Reading a minibinder's interface with a bacterial ACT domain protein

A phenylalanine on an open strand edge marks this site on the target, a bacterial ACT domain-containing protein. A 71-residue minibinder pairs its third strand with that edge and lays its second helix alongside.

The target sequence is: MNIQQLSVFLENKPGRLANVAQVLRDNFINIRALTIADTSDFGILRMIVNHPQKAFEVLKTSGFTVKANSVVAVEIDDREGIFYDIMSLCDKNSLNVEYTYSFVEQHSNKAILFLRFDDCDKAIRTLSENGYKLLTDAEVRKI

The binder starts as: SRLEEVVRRMVREAKAEPRPTIIEREIDVGGLTVTVRIFYNPSEPPITLDVDTEGVSPRIVDEILRIVMRS

Here is the predicted structure of the unmutated complex.
Amino acid sequence: MNIQQLSVFLENKPGRLANVAQVLRDNFINIRALTIADTSDFGILRMIVNHPQKAFEVLKTSGFTVKANSVVAVEIDDREGIFYDIMSLCDKNSLNVEYTYSFVEQHSNKAILFLRFDDCDKAIRTLSENGYKLLTDAEVRKI
Amino acid sequence: SRLEEVVRRMVREAKAEPRPTIIEREIDVGGLTVTVRIFYNPSEPPITLDVDTEGVSPRIVDEILRIVMRS
Repeated sequence: MNIQQLSVFLENKPGRLANVAQVLRDNFINIRALTIADTSDFGILRMIVNHPQKAFEVLKTSGFTVKANSVVAVEIDDREGIFYDIMSLCDKNSLNVEYTYSFVEQHSNKAILFLRFDDCDKAIRTLSENGYKLLTDAEVRKI
Repeated sequence: SRLEEVVRRMVREAKAEPRPTIIEREIDVGGLTVTVRIFYNPSEPPITLDVDTEGVSPRIVDEILRIVMRS
């Protein structure tokens, strides 16, 4: 149930995001989901890709500082309050959610909510026991 | 609503781009500034939505998520 996310540290100079995209494209790696976490001079690019180990290797070889992180992926429906319900469950169980982002499938009424926890094992148990569908790494990476 | 109008426009703008693109906007919701980011890759039709949740009610995040899902 742990999903591999890559974190790439981007120094403040022009074209760095385009360079990451170029390296991935040249190595036939598709970006499934991407966000940038930053309020400083440096950015952190957070990515879910279809070939995480290859992406890690080629980005490292290309001179980027890259790290792998575990996140949890929850399948959610287009239901009023679904995000609120998940956050409330986490709060009630003292689970610290460091950040979230969503991968939204527009041809269905479903989305994938990615969550970063300080205690992923506890989070996986809590969410599963409360009836949420957690995706595997393979399901997130489907080609 | 103002929130729905801005978020729907962000989705349309992202989808109009021929290359992978990130659109970021700060939206005023009842005196609160909410930062919304959308990433769209034309090769991968689903959209990435990221809302800066610091100081933002989960109900606002839920509303934005649903707007994107319905766009």

Every structure here, and every verdict on whether binding rises, falls or holds, is computed rather than measured. Each design makes substitutions in the best binder so far, called the working design.

Does D50N help, hurt or make no difference? It hurts predicted binding. On the binder's third strand, Asp50 hydrogen-bonds to target Thr35 and rests against Tyr101. Asparagine gives up both interactions and bonds to the backbone of target Thr100, apparently a poor trade here.

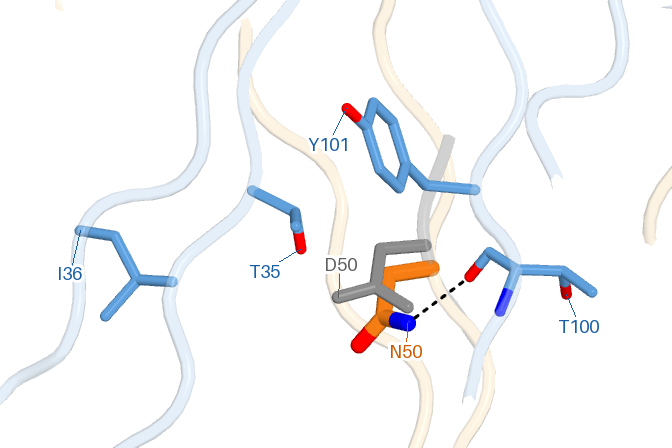
D50N is shown with target Thr35, Thr100 and Tyr101, with the old side chain gray, the new one orange and target residues blue. Only one of the repeated predictions is pictured each time, with dashes for its possible hydrogen bonds; some don't hold up in repeat predictions, and the text doesn't count them.

Is I47F+R70N a stronger binder than the working design? No, it is predicted to be weaker. Binder residue 47 keeps its backbone bond to target Val104 and now reaches Gln106. However, binder positions 70 and 66 both lose their salt bridges to target Asp78, which may outweigh that gain.

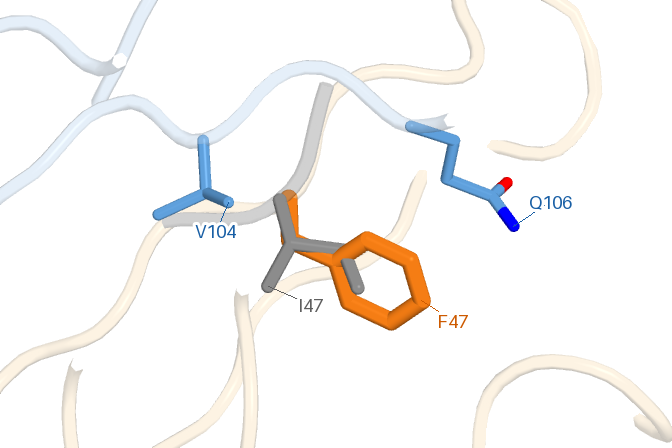
I47F is shown with target Val104 and Gln106.

What is the net effect of I47A+D62S? A large predicted loss. In the binder's second helix, Asp62 hydrogen-bonds to the backbone of target Gly81, Ile82 and Phe83. These lie at the start of a helix, where a negative charge is generally welcome. Neutral serine bonds to target Phe83 and Tyr84 instead, probably a poorer cap. Binder Ala47 keeps its strand pairing, though its smaller side chain may also cost something.

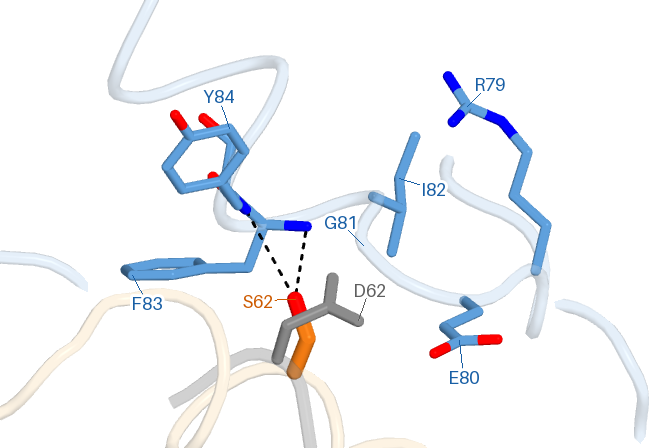
D62S is shown with target Gly81, Ile82, Phe83 and Tyr84.

Is I22V+E44A+L65F an upgrade or a downgrade? A steep downgrade, as modelled. Binder Phe65 fits against target Ile76, Ser102, Val104 and Ala111, where leucine made little contact. Meanwhile, binder position 22 withdraws from target Leu34 and Ile36, and position 44 loses its bonds to target Asn30 and Arg32. Either those losses or crowding by the new ring could be responsible.

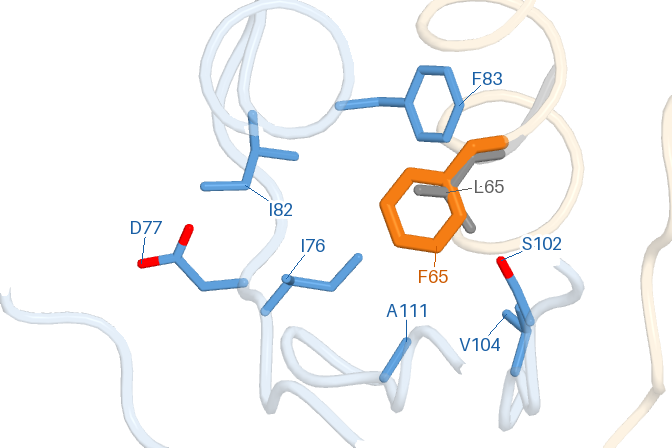
L65F is shown with target Ile76, Ser102, Val104 and Ala111.

Is I22M+V61E+R70H helpful, harmful or neutral? Very harmful, by prediction. Binder Met22 keeps target Ile36 but loses Leu34, and binder His70 offers target Asp78 a hydrogen bond in place of a salt bridge. Binder Glu61 puts a charge against target Phe83, a hydrophobic neighbor that valine probably suits better.

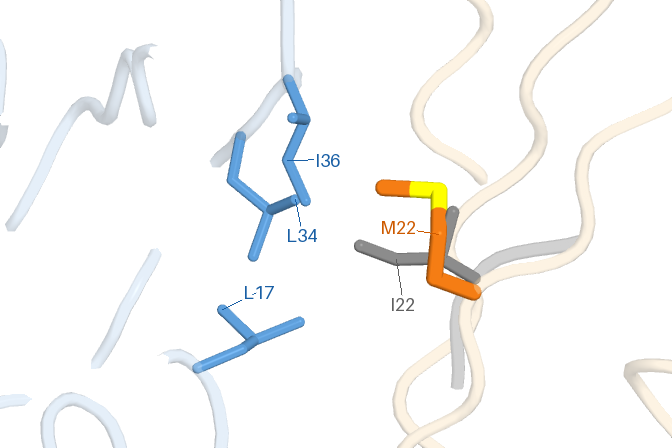
I22M is shown with target Leu17, Leu34 and Ile36.

Does L49H+D50S+R70Y bind more strongly than the working design? No, computed binding is far weaker. Binder His49 retains the backbone bond to target Ser102, but binder Ser50 lets go of target Thr35. Binder Tyr70 hydrogen-bonds to target Asp78, which again loses its salt bridges. With strand and helix both disturbed, the blame cannot be divided.

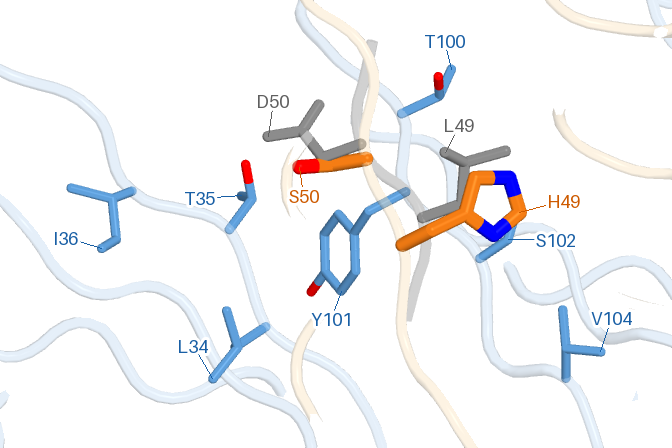
D50S and L49H are shown with target Thr35, Tyr101 and Ser102.

What does L49M+R66I+S71R do to binding overall? It brings a large predicted loss. Binder Ile66 cannot keep arginine's salt bridge to target Asp78, although binder Arg70 gains one to target Glu80. The binder's terminal Arg71 only grazes the target, and Met49 pairs as leucine did. Removing a positive charge beside this acidic loop is one plausible cause.

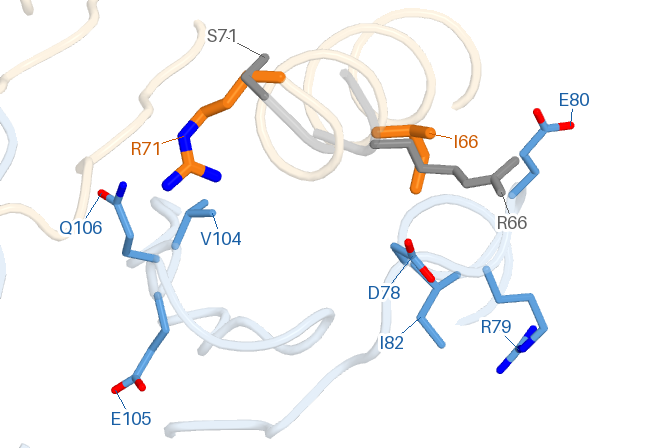
R66I and S71R are shown with target Asp78, Arg79, Glu80 and Gln106.

Is P46A+T48V a step up or down? A predicted step up, and it becomes the working design. On the binder's third strand, Ala46 stays against target Phe103 but leaves Glu105. Binder Val48 keeps touching target Ala33 and Leu34, without threonine's hydrogen bond. Nearby, binder Pro45 gains a backbone bond to target Gln106. Longer strand pairing and a more hydrophobic contact may both contribute.

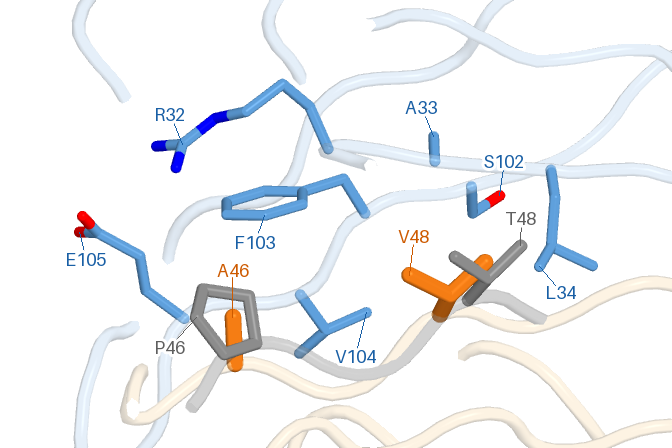
T48V and P46A are shown with target Ala33, Leu34, Phe103 and Glu105.

Does E44R help, hurt or change nothing? It helps predicted binding and is carried forward. In a binder loop, Glu44 forms a salt bridge with target Arg32, whereas arginine puts a like charge beside it. These contacts do not explain the gain.

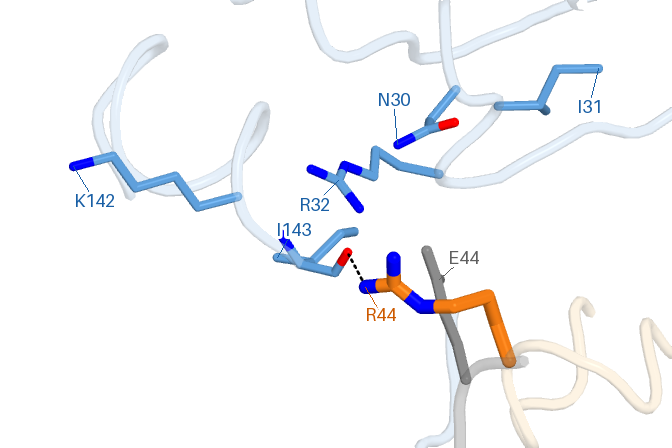
E44R is shown with target Asn30, Arg32 and Ile143.

Is R37H+L49M stronger than the working design? No, it is modelled as weaker. On the binder's second strand, Arg37 skims target Ile36 and Asp38, while histidine skims only Ile36. Binder Met49 keeps the backbone bond to target Ser102. Such small contact changes leave the cause unclear.

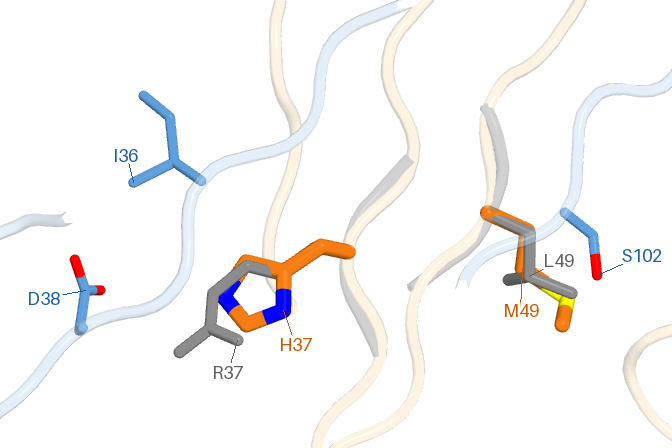
R37H and L49M are shown with target Ile36, Asp38 and Ser102.

What is the net result of A46V? A loss in predicted binding. Valine touches target Glu105 as well as Phe103, just as the original proline did. The added contact brings no benefit, suggesting that there is little room at this point in the strand.

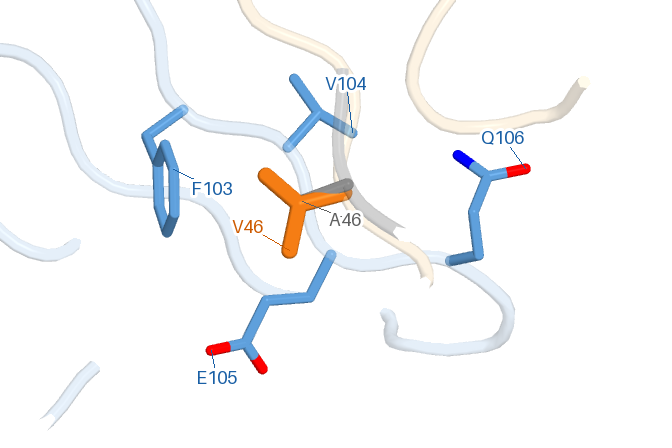
A46V is shown with target Phe103 and Glu105.

Is I22A+P45Y+L49S an upgrade or a downgrade? A large computed downgrade. Binder Ala22 no longer reaches target Ile36. Binder Tyr45 keeps the backbone bond to target Gln106 but loses proline's snug contact with it. Binder Ser49 adds a hydrogen bond to target Ser102, which seemingly cannot repay the lost hydrophobic packing.

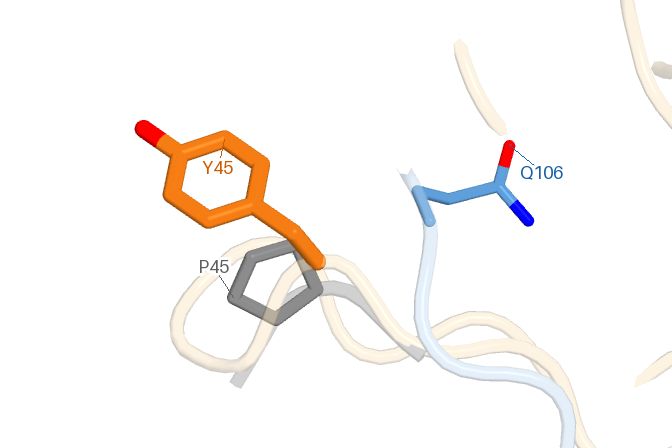
P45Y is shown with target Gln106.

Does L49Q help, hurt or leave binding alone? It is predicted to hurt badly. Glutamine preserves the strand pairing and adds hydrogen bonding to target Ser102, so the contacts alone would suggest a gain. Leucine may instead matter by filling a hydrophobic space that supports the binder's strand, where a polar group is costly to bury.

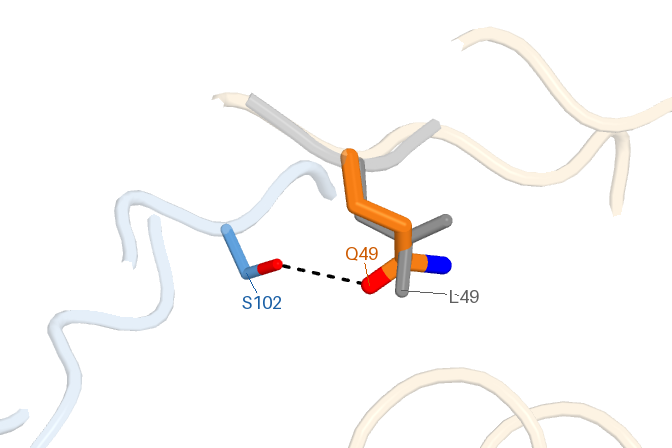
L49Q is shown with target Ser102.

Does E24V+I47V bind more tightly than the working design? No, it is predicted to be about equivalent, and is not kept. Val24, on the binder's first strand, removes a like charge near target Asp38, while binder Val47 maintains the backbone bond to target Val104. Both may matter little, or their effects may cancel.

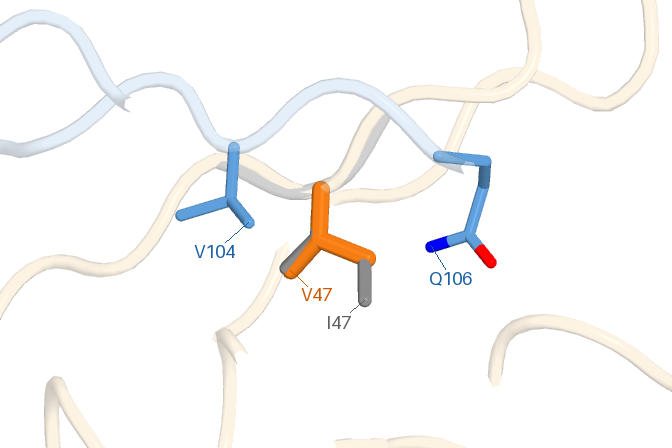
I47V is shown with target Val104 and Gln106.

What is the overall effect of A46Q? A predicted loss. Glutamine lies against target Phe103 as alanine does, and its longer, polar side chain finds no new partner. Together with the valine result, this suggests a preference for a small residue.

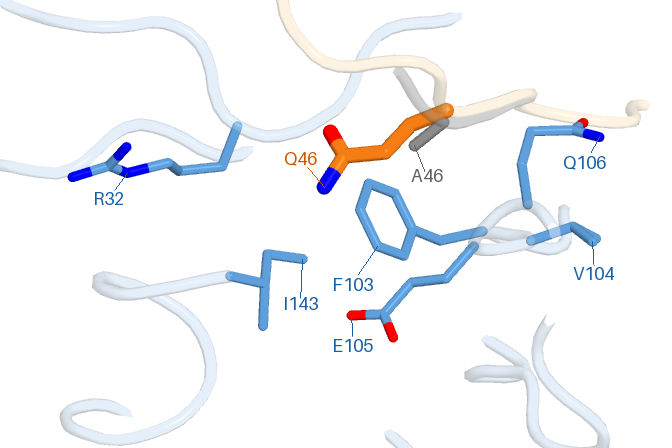
A46Q is shown with target Arg32, Phe103 and Glu105.

Is F39W+D50N+T53M a move up or down? Up, by prediction, and it becomes the working design. On the binder's second strand, Trp39 spreads from target Leu34 onto Ile31 and Ala33. In a binder loop, Met53 reaches target Met87, Tyr99 and Thr100, where threonine had no lasting contact. Binder Asn50 again shifts its hydrogen bond from target Thr35 to Thr100. Since D50N alone hurt the starting design, the larger hydrophobic residues probably supply the gain, though neither is tested separately.

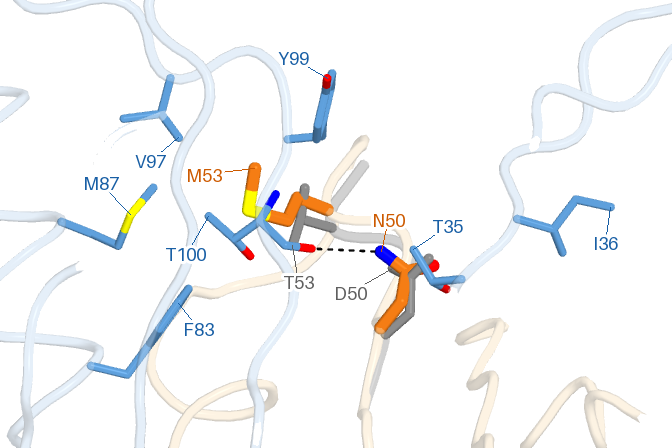
D50N and T53M are shown with target Thr35, Met87, Tyr99 and Thr100.

Is V48R helpful, harmful or neutral? Severely harmful to modelled binding. Binder Val48 nestles among target Ala33, Tyr101 and Phe103. Arginine retains only Phe103 of these and bonds to the backbone of target Arg32, while binder Trp39 loses target Ala33. A long, charged side chain appears ill suited to this hydrophobic patch.

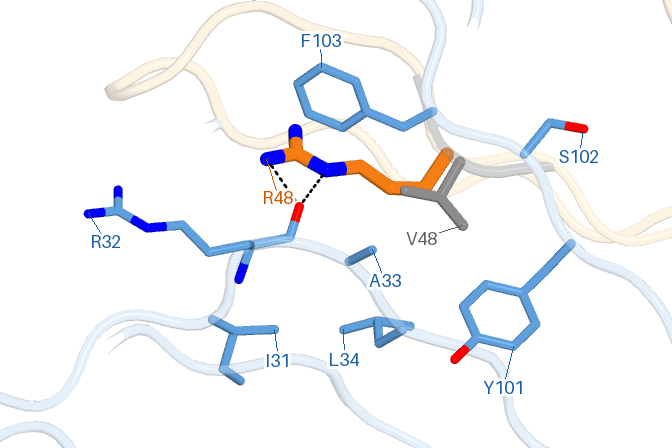
V48R is shown with target Arg32, Ala33, Tyr101 and Phe103.

The best design overall carries F39W+E44R+P46A+T48V+D50N+T53M. It is predicted to bind far better than the start, and its interface is modelled with confidence.

Its sequence is: SRLEEVVRRMVREAKAEPRPTIIEREIDVGGLTVTVRIWYNPSRPAIVLNVDMEGVSPRIVDEILRIVMRS

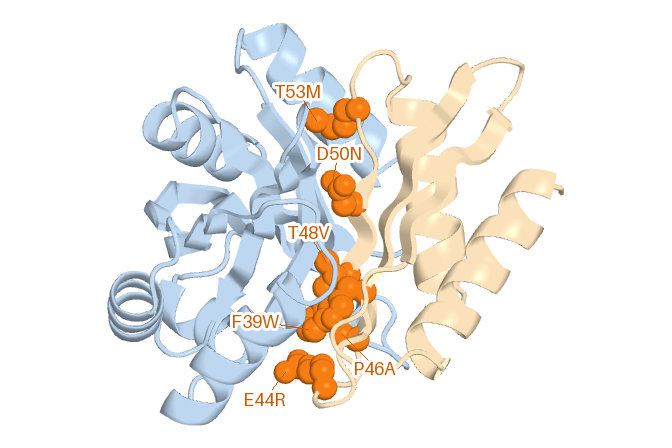
The final complex is shown with the target pale blue, the binder pale orange and the side chains that differ from the start as orange spheres.

So what does this target want from a binder? The predictions favor a strand whose backbone, at binder positions 45, 47 and 49, pairs with target Gln106, Val104 and Ser102. Along it they favor a small alanine at 46, a compact hydrophobic valine at 48 and leucine at 49. Hydrophobic binder residues flank this strand: Ile22 and Trp39 cover the target stretch from Ile31 to Ile36, and Met53 reaches target Met87 and Tyr99, although these were changed only in combinations. Arginine is preferred to glutamate at binder position 44, and in the final model it forms a salt bridge with target Glu105.

On the binder's second helix, also judged from combined substitutions, the predictions favor nonpolar Val61 against target Phe83, acidic Asp62 capping the target helix, and arginines at 66 and 70, of which Arg66 still bridges to target Asp78 in the final model. They argue against enlarging position 46, putting a long charged residue at 48 or making 49 polar, even when the change offers a new contact or hydrogen bond.